Mutating a minibinder against a putative transcriptional regulator

The binder covers a mixed surface of helices, strands and loops on a putative transcriptional regulator from Gammaproteobacteria, where acidic and basic side chains lie among nonpolar ones. It is a 71-residue minibinder built from five strands and a helix. All structures and binding effects described here are computed predictions, not measurements.

Target sequence: MYHYIESGLNTIWLANGFHQTEIEGESYVSIEDIAGLHGSIARALVACERPLQADEIRFLRVEMNMSQKALAELLGVDVQTVARWEKAQSSLPRMTDVMLRMLYLESVNESSRVGACLRMLAQAGVASSMEKLVFEERNHAWRRSS

Starting binder sequence: MKYVIFINDKDKGFILIYKDGDRVRVLYEGYLVYILENGEVIPYDDVEIDDDDLIEKLLKIAKKVIKKVLK

Folding the sequences together gives this model.
Amino acid sequence: MYHYIESGLNTIWLANGFHQTEIEGESYVSIEDIAGLHGSIARALVACERPLQADEIRFLRVEMNMSQKALAELLGVDVQTVARWEKAQSSLPRMTDVMLRMLYLESVNESSRVGACLRMLAQAGVASSMEKLVFEERNHAWRRSS
Amino acid sequence: MKYVIFINDKDKGFILIYKDGDRVRVLYEGYLVYILENGEVIPYDDVEIDDDDLIEKLLKIAKKVIKKVLK
Repeated sequence: MYHYIESGLNTIWLANGFHQTEIEGESYVSIEDIAGLHGSIARALVACERPLQADEIRFLRVEMNMSQKALAELLGVDVQTVARWEKAQSSLPRMTDVMLRMLYLESVNESSRVGACLRMLAQAGVASSMEKLVFEERNHAWRRSS
Repeated sequence: MKYVIFINDKDKGFILIYKDGDRVRVLYEGYLVYILENGEVIPYDDVEIDDDDLIEKLLKIAKKVIKKVLK
């Protein structure tokens, strides 16, 4: 498996869909359909039955193609507030967690129920952040395999 | 054509460079640092990089990857 830490997430593992390539003496890794992979990762994150972690907040923001300043303006907070969330220097409020998930789903034309998401997070216990997320490419599509 | 990850530089961190439509996204340690579009470098202002050598290294790597891998 490939430990895909270049995503900014240390929990992402690829079962396949990666290839090592050497060009002019330098080693590169190529990934099949990296945009589809990032979409699958983001969907797995917003479906997690636990609070989003700092690096996951950043991942979703970057996937929505937003700067920290743009997100702060959208949420009506100071840019340093967003920066602190992404560095785990302050906890993400539950309503902001829900809003980030909804913003991502809207950006990919999917819907979600705010009440269901709020109830899920209200019931969530302490979740492990070190859980591995394994992704597999099959038939030109990425899916979470564990 | 597949996107490319540049794996390297334990001392300076992890760099991810990939194509998203007509744009090339350059990420450093999970932060979106640059978008390269139509020969222009578009910086994002949410990453503080104090090292001018790192900035030049990131741009050099991104341009090299575009020419050699992300055609």

Every mutation is in the binder, and target residues are marked as such. Each variant is made from, and compared with, the current lead, which is initially the starting binder.

1. Mutating Ile5 to Val, Phe14 to Asn and Lys60 to Glu makes the modelled interaction stronger. In the first strand, Val5 rests against target Tyr28, which isoleucine only grazes. In the second, Asn14 keeps the contacts with target Ile5 and Glu6, and its amide may suit that acidic neighbour better than a phenyl ring. Helix position 60 has no lasting contact either way. No single mutation can be credited, and all three pass into the current lead.

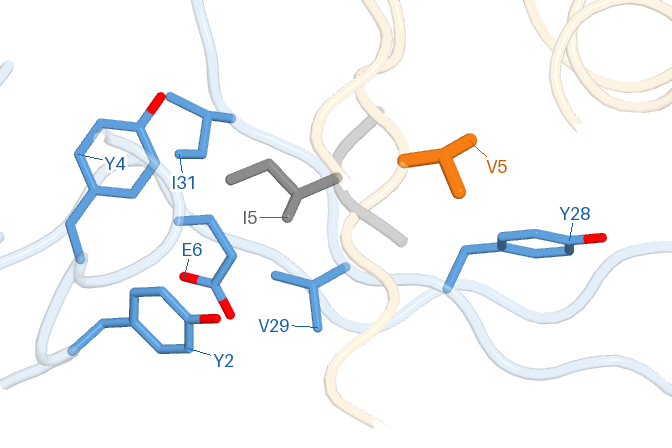
Ile5 to Val, with the old side chain gray, the new one orange and target residues, including Tyr28 and Val29, blue. Each close-up shows one of several predicted models, with close polar atoms joined by dashes; the text goes by what most predictions agree on, which may be fewer bonds.

2. With Lys2 to Glu, in the opening loop, the modelled interaction is essentially unchanged. Lysine brushes target Ile31, whereas glutamate lies near the like-charged target Asp33. Any repulsion seems to cost little, perhaps because a chain end can move aside. The mutation is not kept.

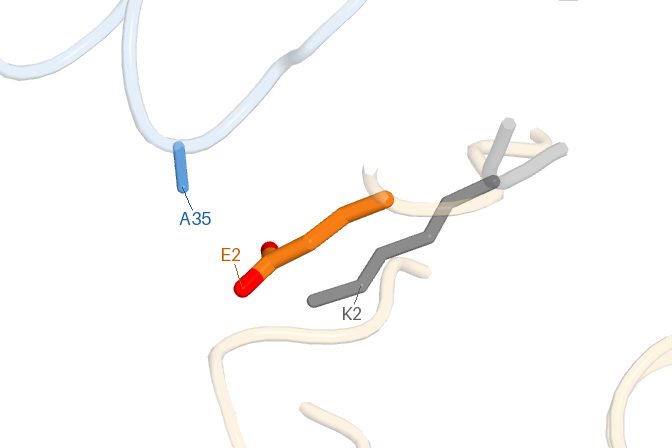
Lys2 to Glu, shown with target Ala35.

3. Asn8 to Arg and Gly30 to Ala together leave the modelled interaction about as strong as before. Unlike asparagine, Arg8 engages the target from the first strand, hydrogen bonding to target Tyr2 and the backbone of target His3, touching target Ile5 and pairing with target Glu6. Loop position 30 remains in only light contact. Meanwhile binder Asn14 loses target Ile5 and binder Leu16 loses target Glu6, so gains and losses may cancel. The current lead stands.

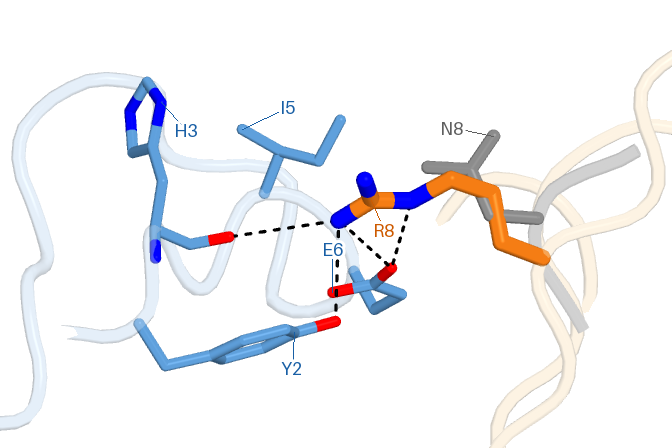
Asn8 to Arg beside target Tyr2, His3, Ile5 and Glu6.

4. Combining Asn8 to Val, Leu16 to Arg and Asp45 to Tyr makes the modelled interaction far weaker, and the variant is discarded. It cannot be placed reliably on the target, so only the old contacts offer clues. Asn8 has no stable partner, but Leu16, in the second strand, lies against target Tyr4, Glu6 and Ile34. Loop residue Asp45 pairs with target Arg61 and hydrogen bonds to the backbone of target Gln68. Putting a charge in a partly nonpolar site and removing a salt bridge are both plausible causes.

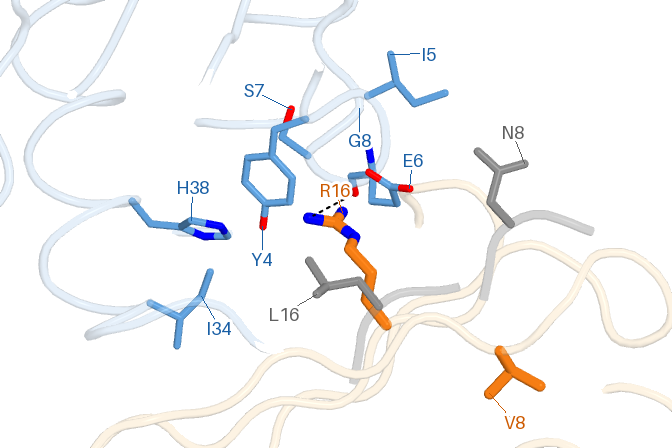
Leu16 to Arg and Asn8 to Val, with target residues including Tyr4, Glu6 and Ile34.

5. When Tyr34 is mutated to Ala in the fourth strand, the modelled interaction gets stronger. Neither side chain holds a contact with the target, so the effect appears indirect. Binder Asp46 now rests against target Gln68, while binder Val47 gains a backbone hydrogen bond to that residue and touches target Ala83. Binder Val69 loses target Ile23. Removing the large ring may let the loop bearing Asp46 and Val47 settle closer. Ala34 joins the current lead.

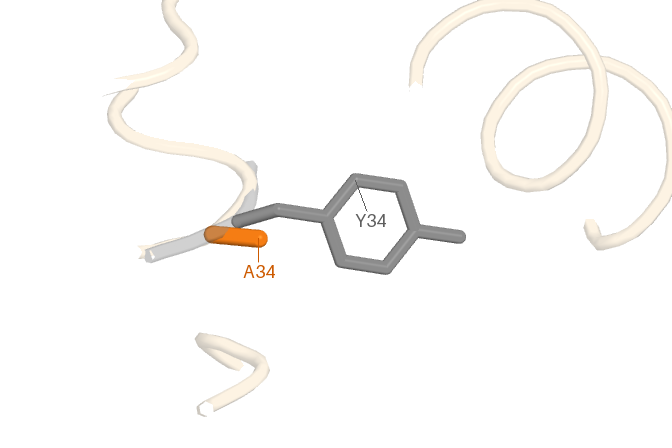
Tyr34 to Ala, with no target residue near enough to draw.

6. A variant with Tyr3 to Phe, Ile35 to Leu and Glu48 to Arg gives a weaker modelled interaction and is dropped. Loop residue Glu48 hydrogen bonds to target Gln68 and forms a salt bridge with target Lys87. Arginine loses both and sets a positive charge beside that lysine. This reversal is the likeliest cause, though it is not isolated: position 3 gives up only a faint contact with target Glu32, and position 35 still skims target Asn65.

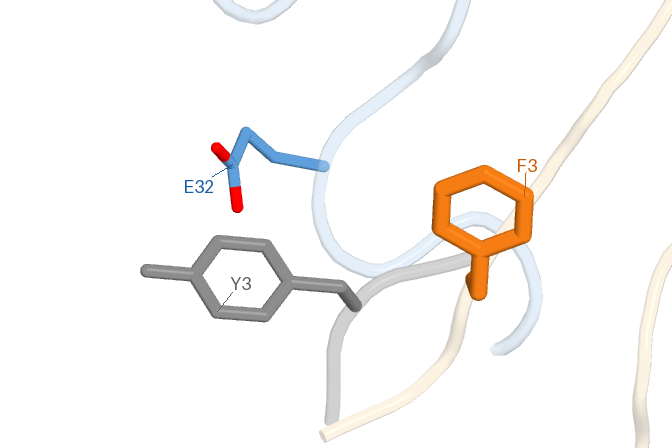
Tyr3 to Phe near target Glu32.

7. Phe6 to Trp, Tyr31 to His and Asp46 to Glu make no appreciable difference to the modelled interaction. Trp6 leans on target Tyr28, which phenylalanine only brushes in this comparison. In the fourth strand, His31 preserves both the packing and the hydrogen bond with target Arg58. Glu46 retains the salt bridge to target Arg61 and the contacts with target Gln68, although it approaches the acidic target Glu86. Conserving a polar ring and an acid probably explains the tolerance. None is adopted.

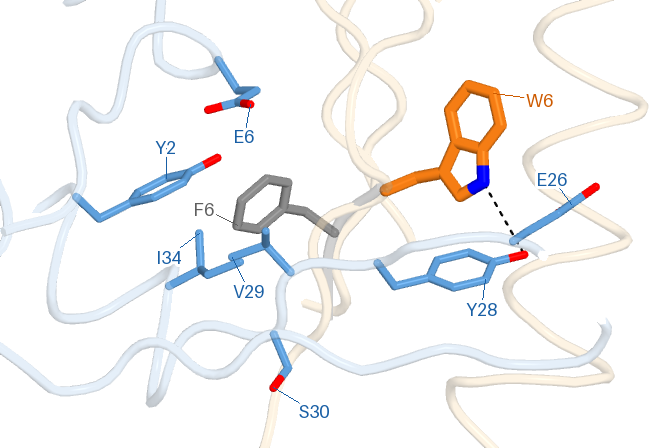
Phe6 to Trp among target residues including Glu6, Tyr28 and Val29.

8. After Gly30 to Glu and Lys68 to Glu, the modelled interaction is much weaker. Glu30 presses against target Gly8 and Arg58, where glycine makes only glancing contact, and may crowd a space that tolerates alanine. On the helix, Glu68 touches target Ile23 but loses lysine's salt bridge to target Glu24. Binder Asn14 and Leu16 also lose contacts, and new salt bridges from binder Lys12 and Lys64 do not compensate. Either mutation could be responsible, and neither is kept.

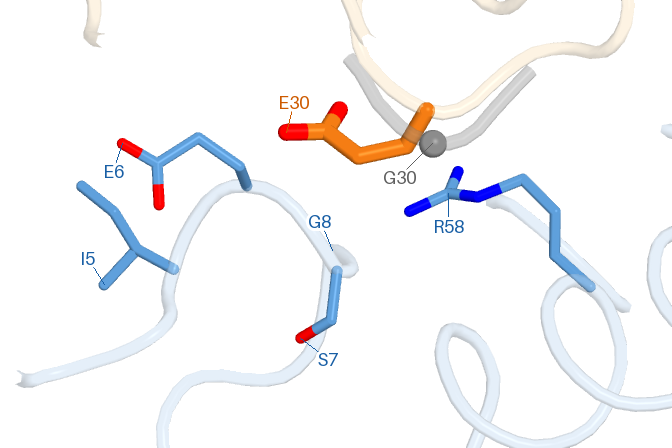
Gly30 to Glu, with target residues including Ser7, Gly8 and Arg58.

9. Val47 to His, on its own, weakens the modelled interaction. Valine sits against target Gln80 and Ala83 while its backbone hydrogen bonds to target Gln68. Histidine holds none of these contacts, and neighbouring binder Glu48 also loses its hydrogen bond to target Gln68. The larger, more polar ring apparently fits poorly against this target helix and unseats the loop. The current lead keeps valine.

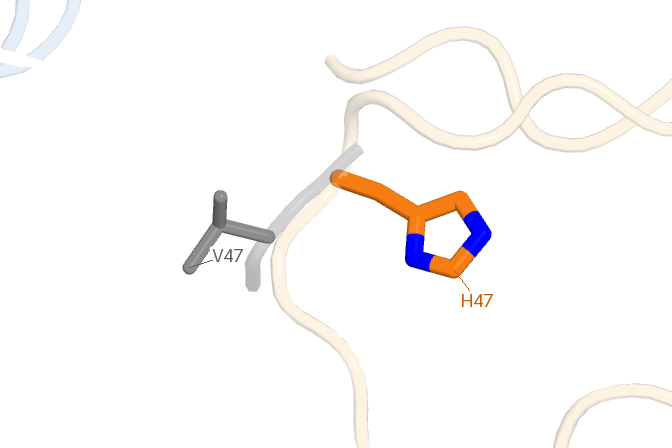
Val47 to His, with the old binder overlaid on the new pose and no target residue within drawing range.

10. The modelled effect of Asn8 to Asp, Tyr31 to Val and Tyr44 to Leu is a weaker interaction. Val31 still touches target Arg58 but has no side-chain group to hydrogen bond with it. In the fifth strand, Leu44 loses tyrosine's packing against target Met66 and Ser67 and its hydrogen bond to the backbone of target Asn65. Position 8 loses little. Binder Arg25 and Asp46 lose their salt bridges, although binder Glu48 takes over target Arg61. Removing the rings may disturb this whole region, and the variant is set aside.

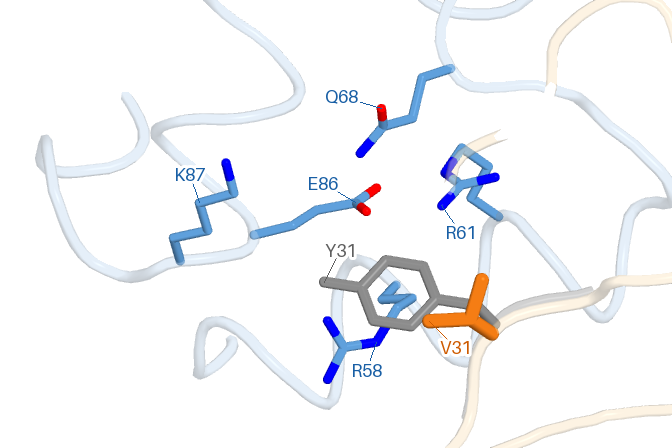
Tyr31 to Val, with target residues including Arg58, Arg61 and Lys87.

11. With Tyr3 to Asn, Tyr18 to Phe and Tyr31 to Thr, the modelled interaction weakens sharply. Phe18, in the second strand, still lies against target Ile34 and His38 but lacks the hydroxyl that bonds to the histidine. Thr31 scarcely reaches target Arg58, and binder Glu48 switches its salt bridge from target Lys87 to that arginine. Asn3 makes only faint contacts. The losses at positions 18 and 31 are the probable causes, though their shares are unknown. The current lead is retained.

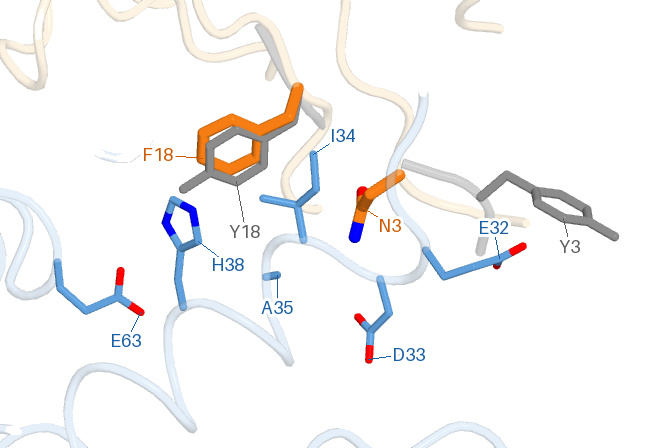
Tyr18 to Phe and Tyr3 to Asn, with target residues including Glu32, Ile34 and His38.

12. Val5 to Ile with Phe6 to Pro leaves the modelled interaction roughly level. Ile5 meets target Tyr2, Tyr4, Glu6 and Val29, a closer engagement than valine's, and Pro6 rests on target Tyr28. Backbone hydrogen bonds join binder Ile5 to target Val29 and binder Ile7 to target Ser27, suggesting an alternative strand pairing. The contacts do not explain why this brings no gain. Neither mutation is carried forward.

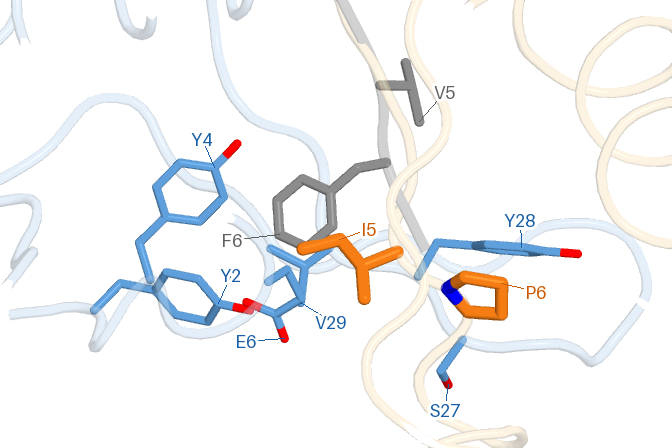
Val5 to Ile and Phe6 to Pro near target Ser27, Tyr28 and Val29, with the old binder overlaid on the new pose.

13. Pro43 to Leu and Tyr44 to Phe, both in the fifth strand, strengthen the modelled interaction. Phe44 gives up the hydrogen bond to the backbone of target Asn65 but lies across target Asn65, Met66 and Ser67, so the ring seems more important than the hydroxyl. Position 43 has no lasting contact, although replacing proline may relax the strand. Binder Tyr18 also gains contact with target Ala35. The two effects cannot be separated, and both mutations enter the current lead.

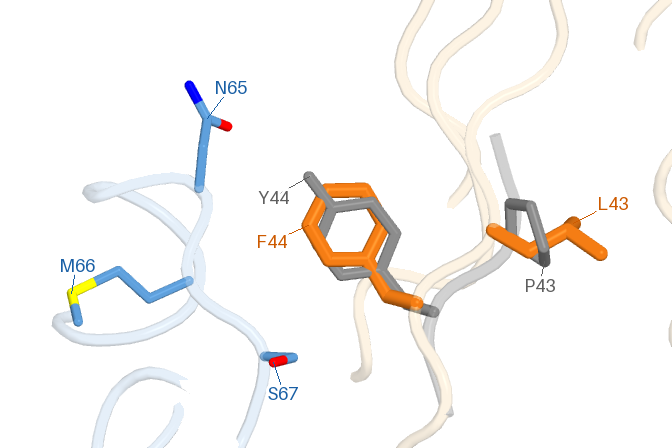
Tyr44 to Phe and Pro43 to Leu beside target Asn65, Met66 and Ser67.

14. Val47 to Ala, Glu48 to Lys and Lys64 to Arg yield a weaker modelled interaction. Both loop positions disengage, giving up target Gln68, Val79, Ala83 and Lys87, and binder Phe44 loses target Met66. On the helix, Arg64 gains a salt bridge with target Glu26, evidently too little to compensate. The result fits a loop that needs valine's nonpolar bulk followed by an acid. The variant is not retained.

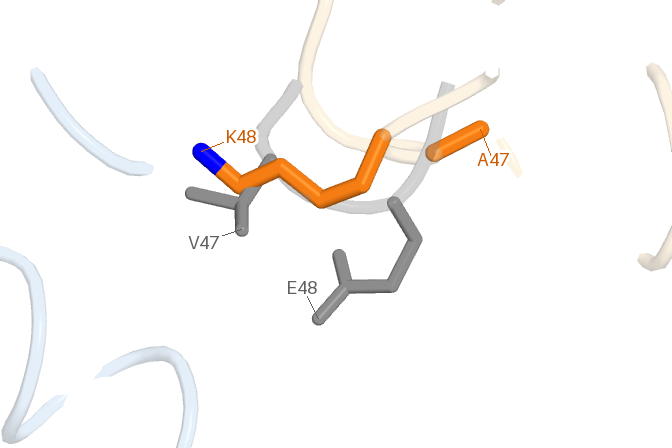
Val47 to Ala and Glu48 to Lys, with the old binder overlaid on the new pose and no target residue close enough to show.

15. Pairing Lys2 to Glu with Ile7 to Ala produces no clear change in the modelled interaction. Position 2 has no stable partner before or after. Ala7 loses isoleucine's contact with target Tyr28, while binder Lys64 gains a salt bridge with target Glu24. The first-strand contact may be dispensable, or its loss may be offset. The current lead stays.

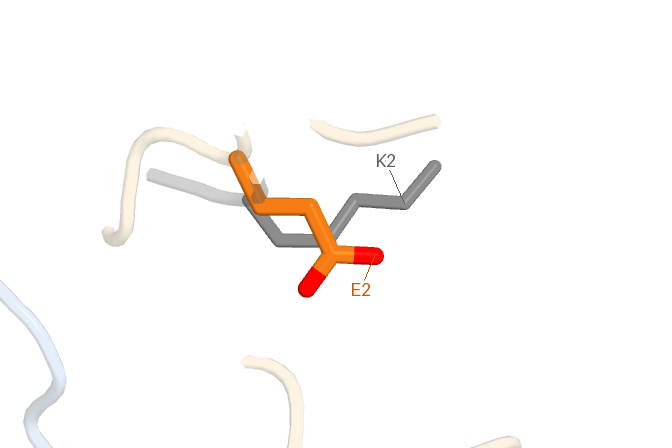
Lys2 to Glu, with no target residue near enough to appear.

16. With Ile7 to Ala and Glu48 to Asp, the modelled interaction holds about steady. Here Ala7 still touches target Tyr28. Asp48 keeps the hydrogen bond to target Gln68 and the salt bridge with target Lys87, although it lies near the like-charged target Glu86 and binder Val47 loses target Ala83. Charge seems to matter more than length at position 48. Neither mutation is adopted.

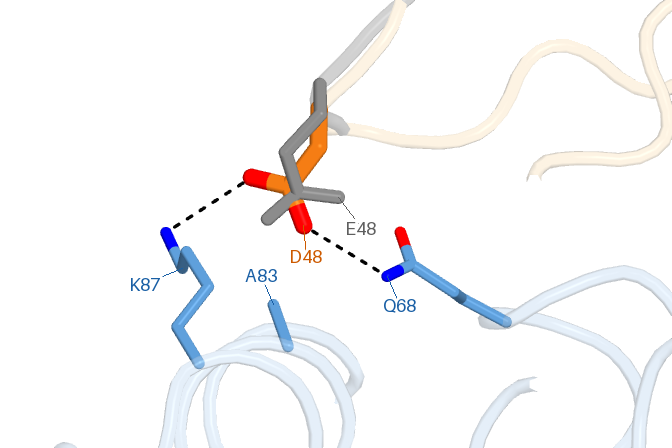
Glu48 to Asp with target Gln68, Ala83 and Lys87.

The best design overall is variant 13, which carries Ile5 to Val, Phe14 to Asn, Tyr34 to Ala, Pro43 to Leu, Tyr44 to Phe and Lys60 to Glu. Its modelled interaction is far stronger than that of the starting binder, and its interface is predicted with confidence.

Final binder sequence: MKYVVFINDKDKGNILIYKDGDRVRVLYEGYLVAILENGEVILFDDVEIDDDDLIEKLLEIAKKVIKKVLK

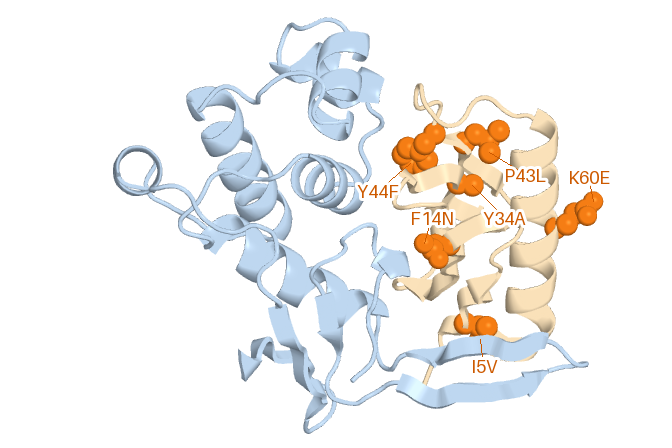
The whole final complex, with the target pale blue, the binder pale orange and side chains that differ from the start as orange spheres.

The predictions favor a binder loop with a compact nonpolar residue between two acids: Asp or Glu at position 46 for target Arg61, Val at 47 against target Val79 and Ala83, and Glu or Asp at 48 for target Lys87, with all three also engaging target Gln68. They favor a hydrogen-bonding ring, Tyr or His, at position 31 against target Arg58, an aromatic ring at 44 over target Asn65 to Ser67, and probably Tyr at 18 for target His38 and Leu at 16. The binder's first strand pairs with target Val29 and tolerates varied side chains, while binder Arg25 and Lys68 meet target Glu63 and Glu24, respectively. Positions outside the interface also deserve attention, as binder Ala34 shows.

The predictions disfavor histidine at binder position 47. Less certainly, because the mutations occur in combination, they also disfavor alanine there, a positive charge at 16 or 48, glutamate at 30 or 68, loss of the acid at 45, and removal of the ring at 31 or 44.